# Side-chain swaps in an antibody Fv against a colicin D immunity domain protein

The target is a colicin D immunity protein domain-containing protein from Companilactobacillus.

Target sequence: MIINEVLNSEEINFLEEHISNVNYNRELTSDEFEDFYSKVEDLYTLQGFDESYDLNDIGKAAEPIIDKLAKY

Starting Fv, with heavy (H:) and light (L:) chains each numbered sequentially: VH: EVQLVESGGGLVQPDGSLRLSCAVSGYTRLKGLFLNWIRQAPGKGLEWVASVLPNGEEHYNPSVKGRITISRDDSKNTFYLQMNSLRAEDTAVYYCARLELEGRRLLEEVWGQGTLVTVSS VL: DIQLTQSPSSLSASVGDRVTITCRASQSLTSGGNKKLNWYQQKPGKAPKLLIYAADDLQSGVPSRFSGSGSGTDFTLTISSLQPEDFATYYCQQRLSLPKTFGQGTKVEIK

Folding the sequences together gives this model.
């Protein structure tokens, strides 16, 4: 799977702001995809919520990305 | 089958200190995890004490200003409530409660059985 | 701080009765279309149990005889047909702002 073929430029820019060491233009192995997906899930679960139990801006941006990636 | 077990309660003198533990066991999905400490004085209502958010941010009730700190030890899957300069009004059953969310939906809220702290002169 | 006032403070009822409990907030609990009010049940010697979140969303595993309604500052918990296991104390809680606060409780007793 090549991430740039699944996600749009806005989604990739968002991920680049929060996650490092990801190649968006190269075919990922299954292990590399699992590592990447885990990083996006961690971003969502650790940084995506506020004190009122609502999604913040990070959570709102990450949730649809997770939904797209869960299909693969 | 997530379970929370509070411990560390007991009898303590005014101005004393006590550390409560909240041990989390069972299968858990760690997404959107919040932990709260709530207390209930005998025969009284519920009072929120402190929270830790999934990102590690800590929030405290002003009523416990400077006397209470929350912490965690991920290797033991345990949260702590350090209580200092204890007063009679701190006498209560202390509960920990864990919330797990997925998006805006509450998947689970689990409470422990509580541990009693008695501050007596 | 947001104050929550429940009414009544206590009531006596029989099995099968319809019970209504109100919670009034000192300011609106609606933010962005979300209603930041929960309802809890507590039996003697036990931890509270969440019944309803977001004012009207029934928590998984809670019987359908429990329902919540309201918006703004006025909220209601209804038990449509009281059962023996429903004799308990009920609390509302707001999660709009810190400190998170609870109502004083409503005790439902056997008549």

All structures and changes in binding here are computed, not measured.

## H:G32Y, H:F34R and H:P54I

The starting Fv, the first reference, has no reliably modelled placement on the target, so the contacts of H:Gly32, H:Phe34 and H:Pro54 are unknown. Taken together, their swaps to tyrosine, arginine and isoleucine are predicted to disfavor binding. The variant's placement is also uncertain, leaving no contacts to explain the result.

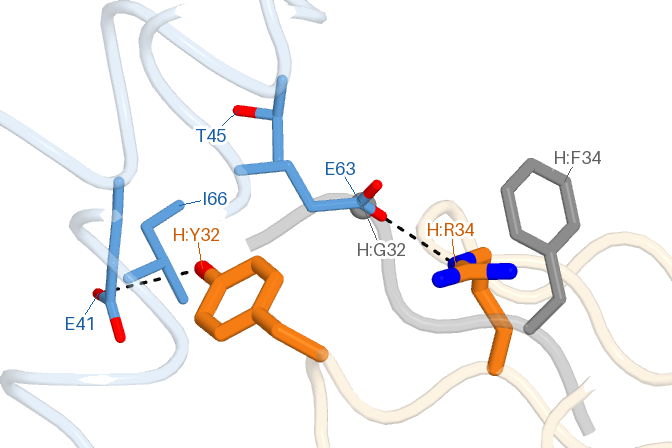
H:F34R and H:G32Y, with the reference laid onto the variant's pose, showing old side chains in gray, new ones in orange and target Glu41, Thr45, Glu63 and Ile66 in blue. The close-ups each come from a single predicted structure, whose polar contacts are dashed; some don't hold up in repeat predictions, and the text doesn't count them.

## H:K31H and L:L96F

Aromatic rings replace H:Lys31 in CDR-H1 and L:Leu96 in CDR-L3, neither of which has an assigned partner. In predicted binding, the pair makes the Fv inferior to the reference. No dependable binding mode emerges, and the cause stays open.

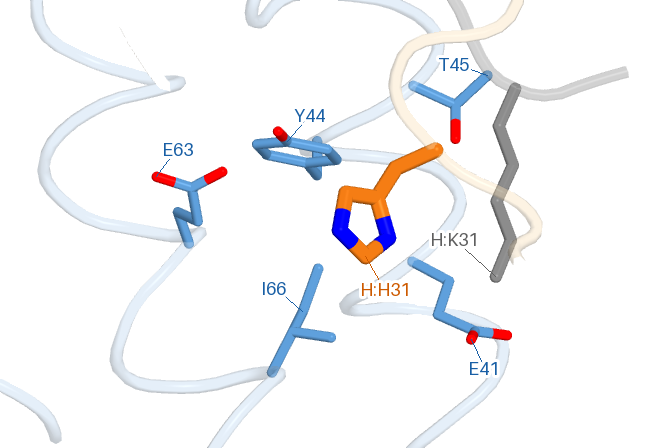
H:K31H with target Glu41, Tyr44, Thr45, Glu63 and Ile66.

## H:F34I and H:E102Y

H:Phe34 trades its ring for a branched chain, and H:Glu102 in CDR-H3 trades its charge for a phenol; their original contacts are undefined. With these swaps, the modelled hold on the target loosens. The structure is too uncertain to say why.

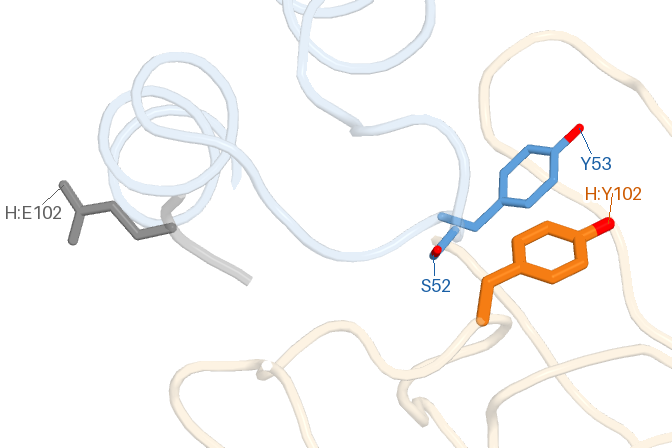
H:E102Y with target Ser52 and Tyr53, the reference laid onto the variant's pose.

## H:N55D

H:Asn55 in CDR-H2, also without a known partner, becomes aspartate. Taken on its own, the swap is predicted to disfavor binding, and the starting Fv remains the reference. Added negative charge may suit this acidic target poorly, though no trustworthy contacts support that inference.

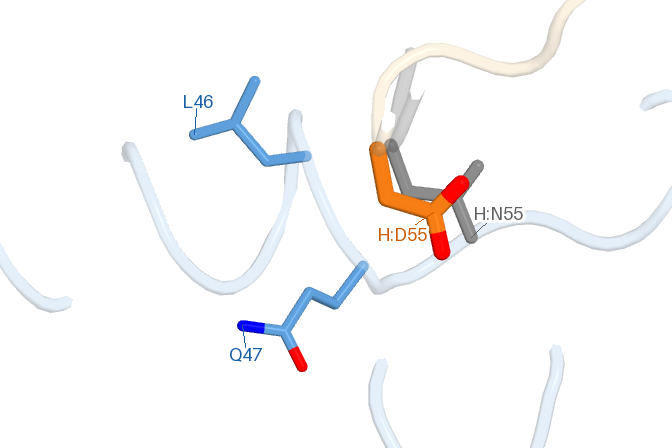
H:N55D with target Leu46 and Gln47.

## H:G32A and H:G103R

Two glycines with undefined contacts gain side chains, a methyl group in CDR-H1 and a long cationic chain in CDR-H3. In predicted binding, the pair makes the Fv far superior to the reference, which it replaces.

The complex now has a defined geometry. H:Arg103 lies against target Tyr44 and forms salt bridges with target Glu63 and Asp67, while H:Ala32 grazes target Thr45. Charge pairing with this acidic helix plausibly anchors the Fv, and losing the glycines may stiffen both loops, but the swaps' contributions cannot be separated.

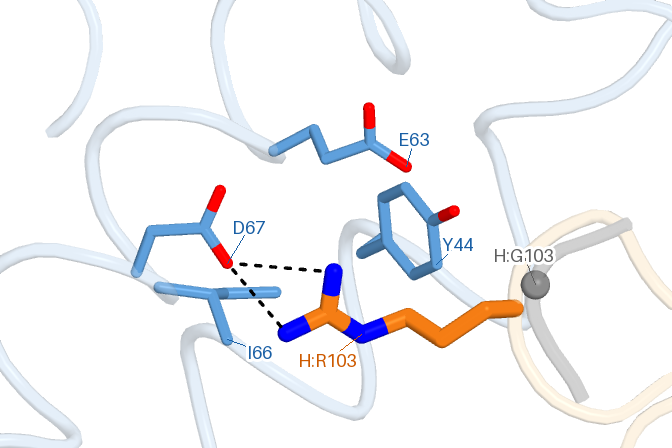
H:G103R with target Tyr44, Glu63, Ile66 and Asp67, the earlier binder laid onto the new pose.

## L:R95V

Valine replaces L:Arg95, a CDR-L3 residue resting against target Tyr53. With this swap, the predicted hold on the target tightens, and the variant becomes the reference. L:Val95 keeps the tyrosine contact, and its backbone hydrogen-bonds to target Ser52. A compact nonpolar group probably fits beside the ring at less cost than a flexible, charged chain with no salt bridge to the target.

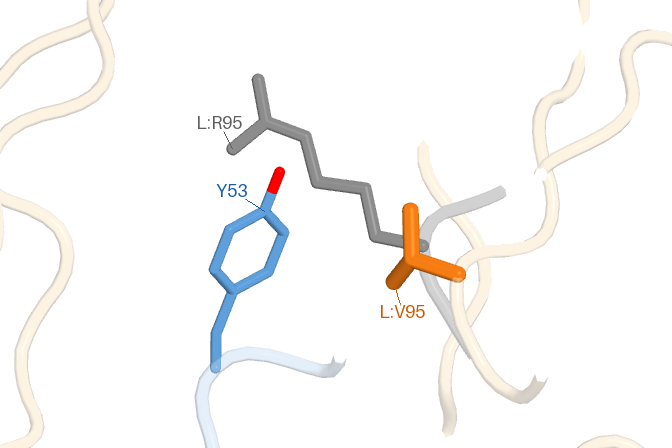
L:R95V with target Tyr53.

## H:F34Y and H:H59Y

Tyrosines replace H:Phe34, which sits against target Phe49 and Tyr53, and H:His59, which only brushes target Glu51. Taken together, the swaps are predicted to disfavor binding strongly, and neither is kept.

H:Tyr34 still meets target Tyr53 and hydrogen-bonds to the backbone of target Asp50, while H:Tyr59 leans on target Glu51. However, both H:Tyr34 and H:Ala32 lack the reference's packing against target Phe49, and H:Asn36 loses its hydrogen bond to target Tyr53. The new contacts apparently fail to repay the disturbance around these rings.

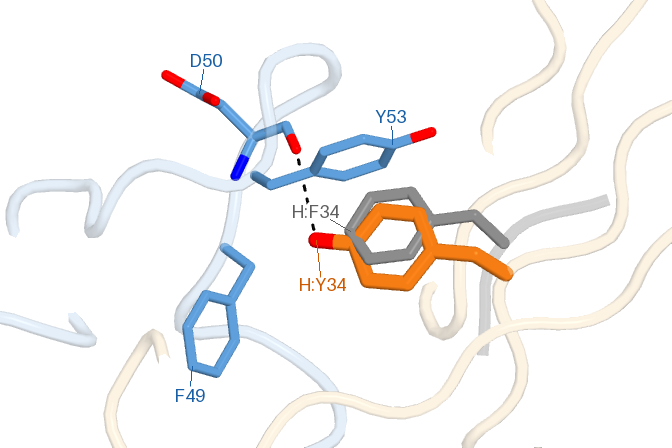
H:F34Y with target Phe49, Asp50 and Tyr53.

## H:F34W, H:L53V and L:L98D

H:Phe34, beside target Phe49 and Tyr53, grows to tryptophan. H:Leu53, against target Asp50 and Glu51, shrinks to valine, and L:Leu98, against the same glutamate, becomes aspartate. In predicted binding, the Fv is far inferior to the reference. It can no longer be placed reliably; crowding by the indole, lost leucine packing and repulsion between acids are all possible causes.

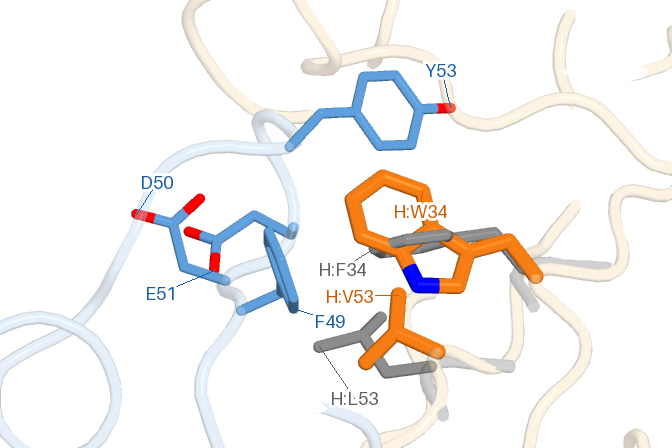
H:F34W and H:L53V laid onto the reference pose, with target Phe49, Asp50, Glu51 and Tyr53.

## H:P54D and H:H59Y

Aspartate replaces H:Pro54, which rests on target Leu46, and tyrosine replaces H:His59 at the edge of target Glu51. With these swaps, the modelled hold loosens greatly, and the binding mode becomes uncertain. The earlier variant containing H:H59Y retains a defined pose, so suspicion falls on putting a flexible, charged residue beside a leucine, although that swap is not tested alone.

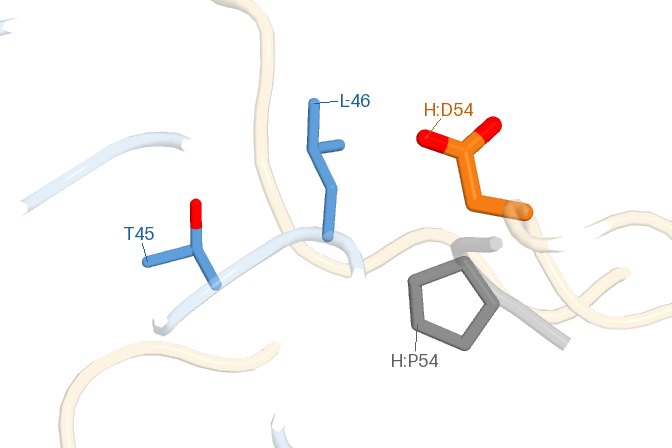
H:P54D with target Thr45 and Leu46.

## H:L101S and H:R104L

In CDR-H3, H:Leu101 contacts target Phe49 and Tyr53, while H:Arg104 lies along target Leu55 and pairs with target Glu63. Taken together, their swaps to serine and leucine are predicted to disfavor binding strongly. No credible pose remains. Serine presumably covers the rings poorly, and leucine cannot supply the salt bridge; either loss could matter.

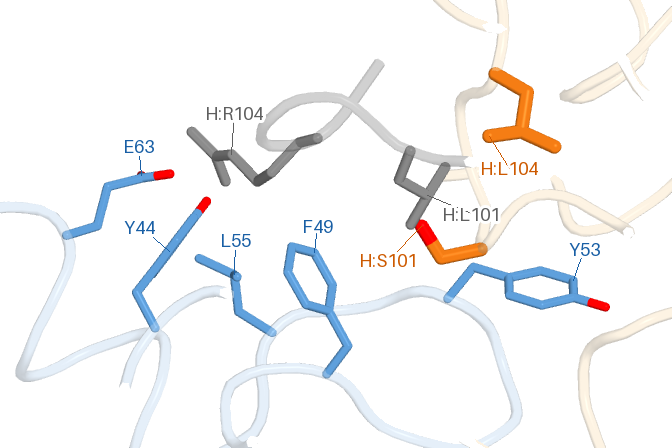
H:R104L and H:L101S laid onto the reference pose, with target Tyr44, Phe49, Tyr53, Leu55 and Glu63.

## H:A32V and H:H59A

H:Ala32, tucked against target Phe49, grows to valine, and H:His59, skimming target Glu51, is trimmed to alanine. In computed binding, the pair makes the Fv far inferior to the reference. The new contacts are unresolved. The space beside the phenylalanine may be too tight for a branched side chain, though a role for the histidine cannot be excluded.

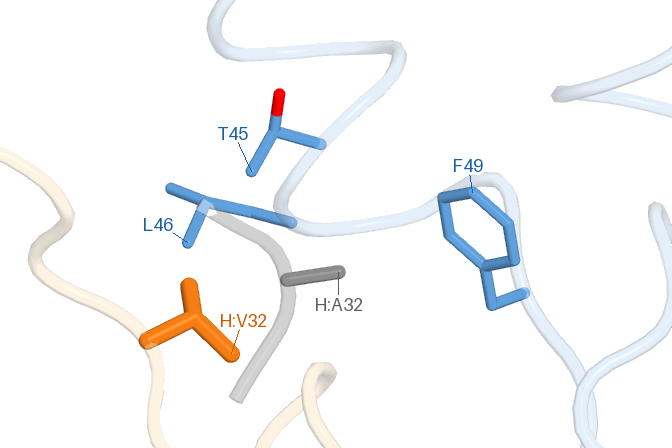
H:A32V laid onto the reference pose, with target Thr45, Leu46 and Phe49.

## H:L53T, H:N55D and L:N34T

Threonines replace H:Leu53, against target Asp50 and Glu51, and L:Asn34, in faint contact with target Asp54. Aspartate replaces H:Asn55, which touches target Gln47 and shares a backbone-to-backbone hydrogen bond with target Leu46. With these swaps, the predicted hold loosens sharply, and no clear pose survives. Reduced packing and added negative charge near an acidic loop are plausible causes, the latter consistent with H:N55D alone.

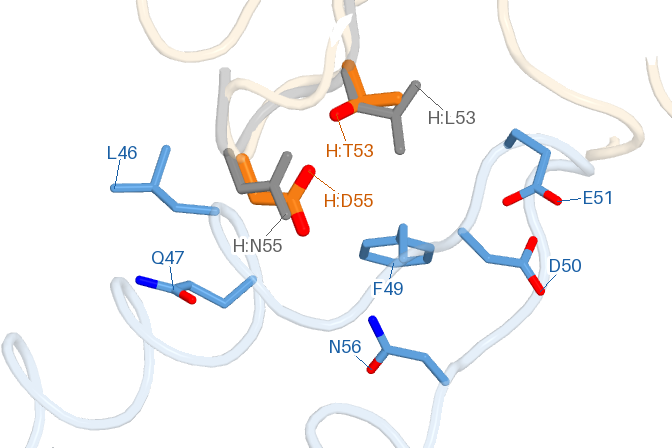
H:L53T and H:N55D laid onto the reference pose, with target Leu46, Gln47, Phe49, Asp50, Glu51 and Asn56.

## H:L30G, H:E108Q and L:Y53F

H:Leu30, which just reaches target Thr45, becomes glycine. H:Glu108 and the framework residue L:Tyr53, neither in lasting contact with the target, become glutamine and phenylalanine. Taken together, the swaps are predicted to favor binding, and all pass into the new reference.

L:Phe53 now meets target Tyr53, H:Gly30 still grazes target Thr45, and H:Arg104 adds packing against target Glu63. Removing a hydroxyl may let the rings settle together, and removing a negative charge may suit the acidic target, but no single swap can be credited.

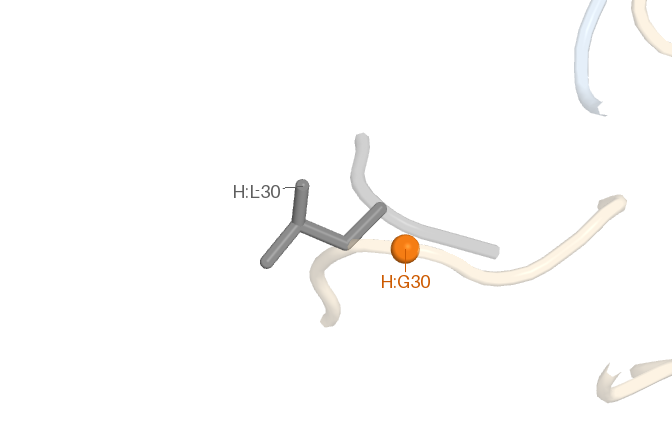
H:L30G, with no target residue near enough to be drawn.

## H:G30E, H:P54T and H:R103S

Glutamate replaces H:Gly30 near target Thr45, and threonine replaces H:Pro54 on target Leu46. Serine replaces H:Arg103, which in this reference lies against target Tyr44 and pairs with target Asp67. In predicted binding, the Fv is far inferior to the reference, and its placement becomes doubtful. Serine has neither arginine's reach nor its charge, a likely cost, although the added acid and lost proline may contribute.

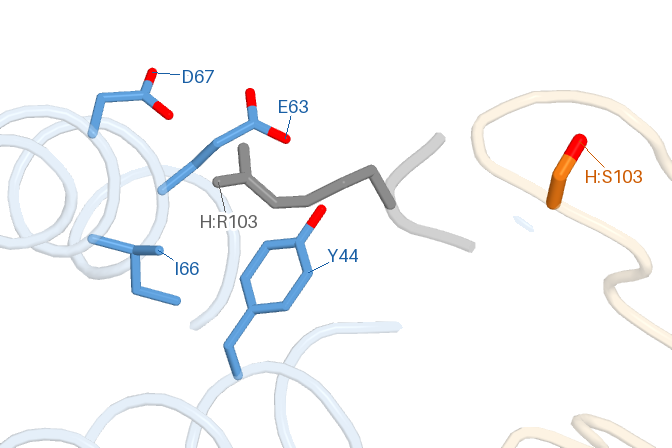
H:R103S laid onto the reference pose, with target Tyr44, Glu63, Ile66 and Asp67.

## H:R103V and L:F53V

Valines replace H:Arg103, the partner of target Tyr44 and Asp67, and L:Phe53, the neighbor of target Tyr53. With these swaps, the modelled hold loosens greatly, and the reference stands. No contacts can be assigned, but valine cannot form the salt bridge and is probably too short to reproduce the packing at either site.

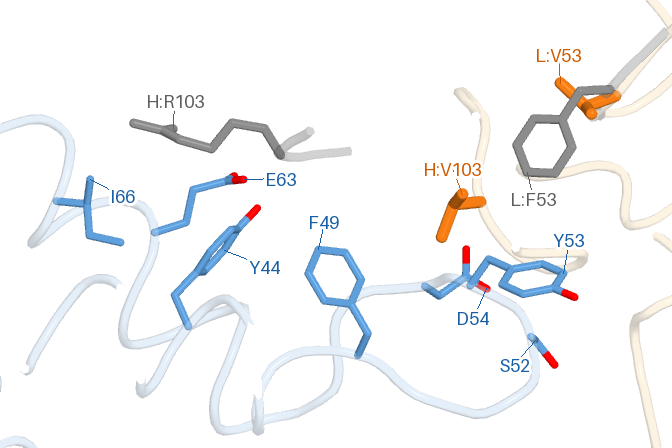
H:R103V and L:F53V laid onto the reference pose, with target residues including Tyr44, Phe49, Tyr53 and Glu63.

## The resulting Fv

The best design carries H:L30G, H:G32A, H:G103R, H:E108Q, L:Y53F and L:R95V. It has a confidently modelled interface and is predicted to bind far better than the starting Fv.

Final sequence: VH: EVQLVESGGGLVQPDGSLRLSCAVSGYTRGKALFLNWIRQAPGKGLEWVASVLPNGEEHYNPSVKGRITISRDDSKNTFYLQMNSLRAEDTAVYYCARLELERRRLLQEVWGQGTLVTVSS VL: DIQLTQSPSSLSASVGDRVTITCRASQSLTSGGNKKLNWYQQKPGKAPKLLIFAADDLQSGVPSRFSGSGSGTDFTLTISSLQPEDFATYYCQQVLSLPKTFGQGTKVEIK

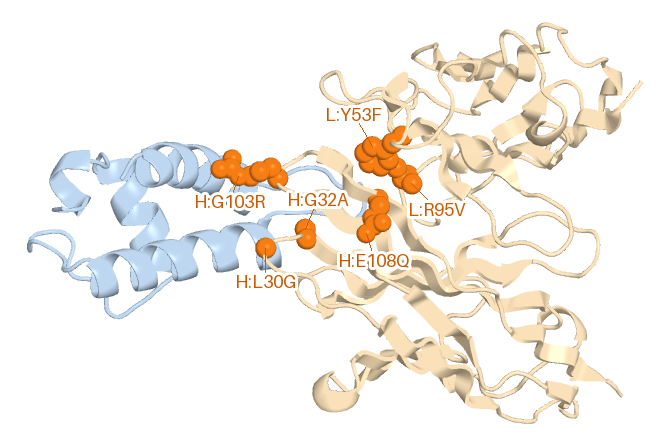
The final complex, with the target pale blue, the Fv pale orange and side chains that differ from the start as orange spheres.

## What this target wants from a binder

The predictions favor a close-fitting nonpolar surround for target Phe49 and Tyr53. H:Phe34 and H:Leu101 touch both rings, and the small H:Ala32 meets the phenylalanine. H:Leu99, L:Phe53 and L:Val95 flank the tyrosine, which also hydrogen-bonds to H:Asn36 and L:Lys100.

At the target's acidic helix, they favor long cationic side chains that both pack and pair. H:Arg103 engages target Tyr44 and Asp67, and H:Arg104 engages target Leu55 and Glu63.

Around these sites, the favored design keeps H:Pro54 and neutral H:Asn55 at target Leu46 and Gln47, with H:Leu53 and L:Leu98 against target Glu51. Polar L:Asn34 and cationic L:Lys36 meet target Asp54, while the CDR-L3 backbone hydrogen-bonds to target Ser52.

The predictions disfavor variants that add acids at the interface, shorten these arginines or leucines, replace H:Phe34 even with another aromatic, or go beyond alanine's size at H:Ala32. Only H:N55D and L:R95V are tested singly, so the other preferences are inferences from grouped swaps and modelled contacts.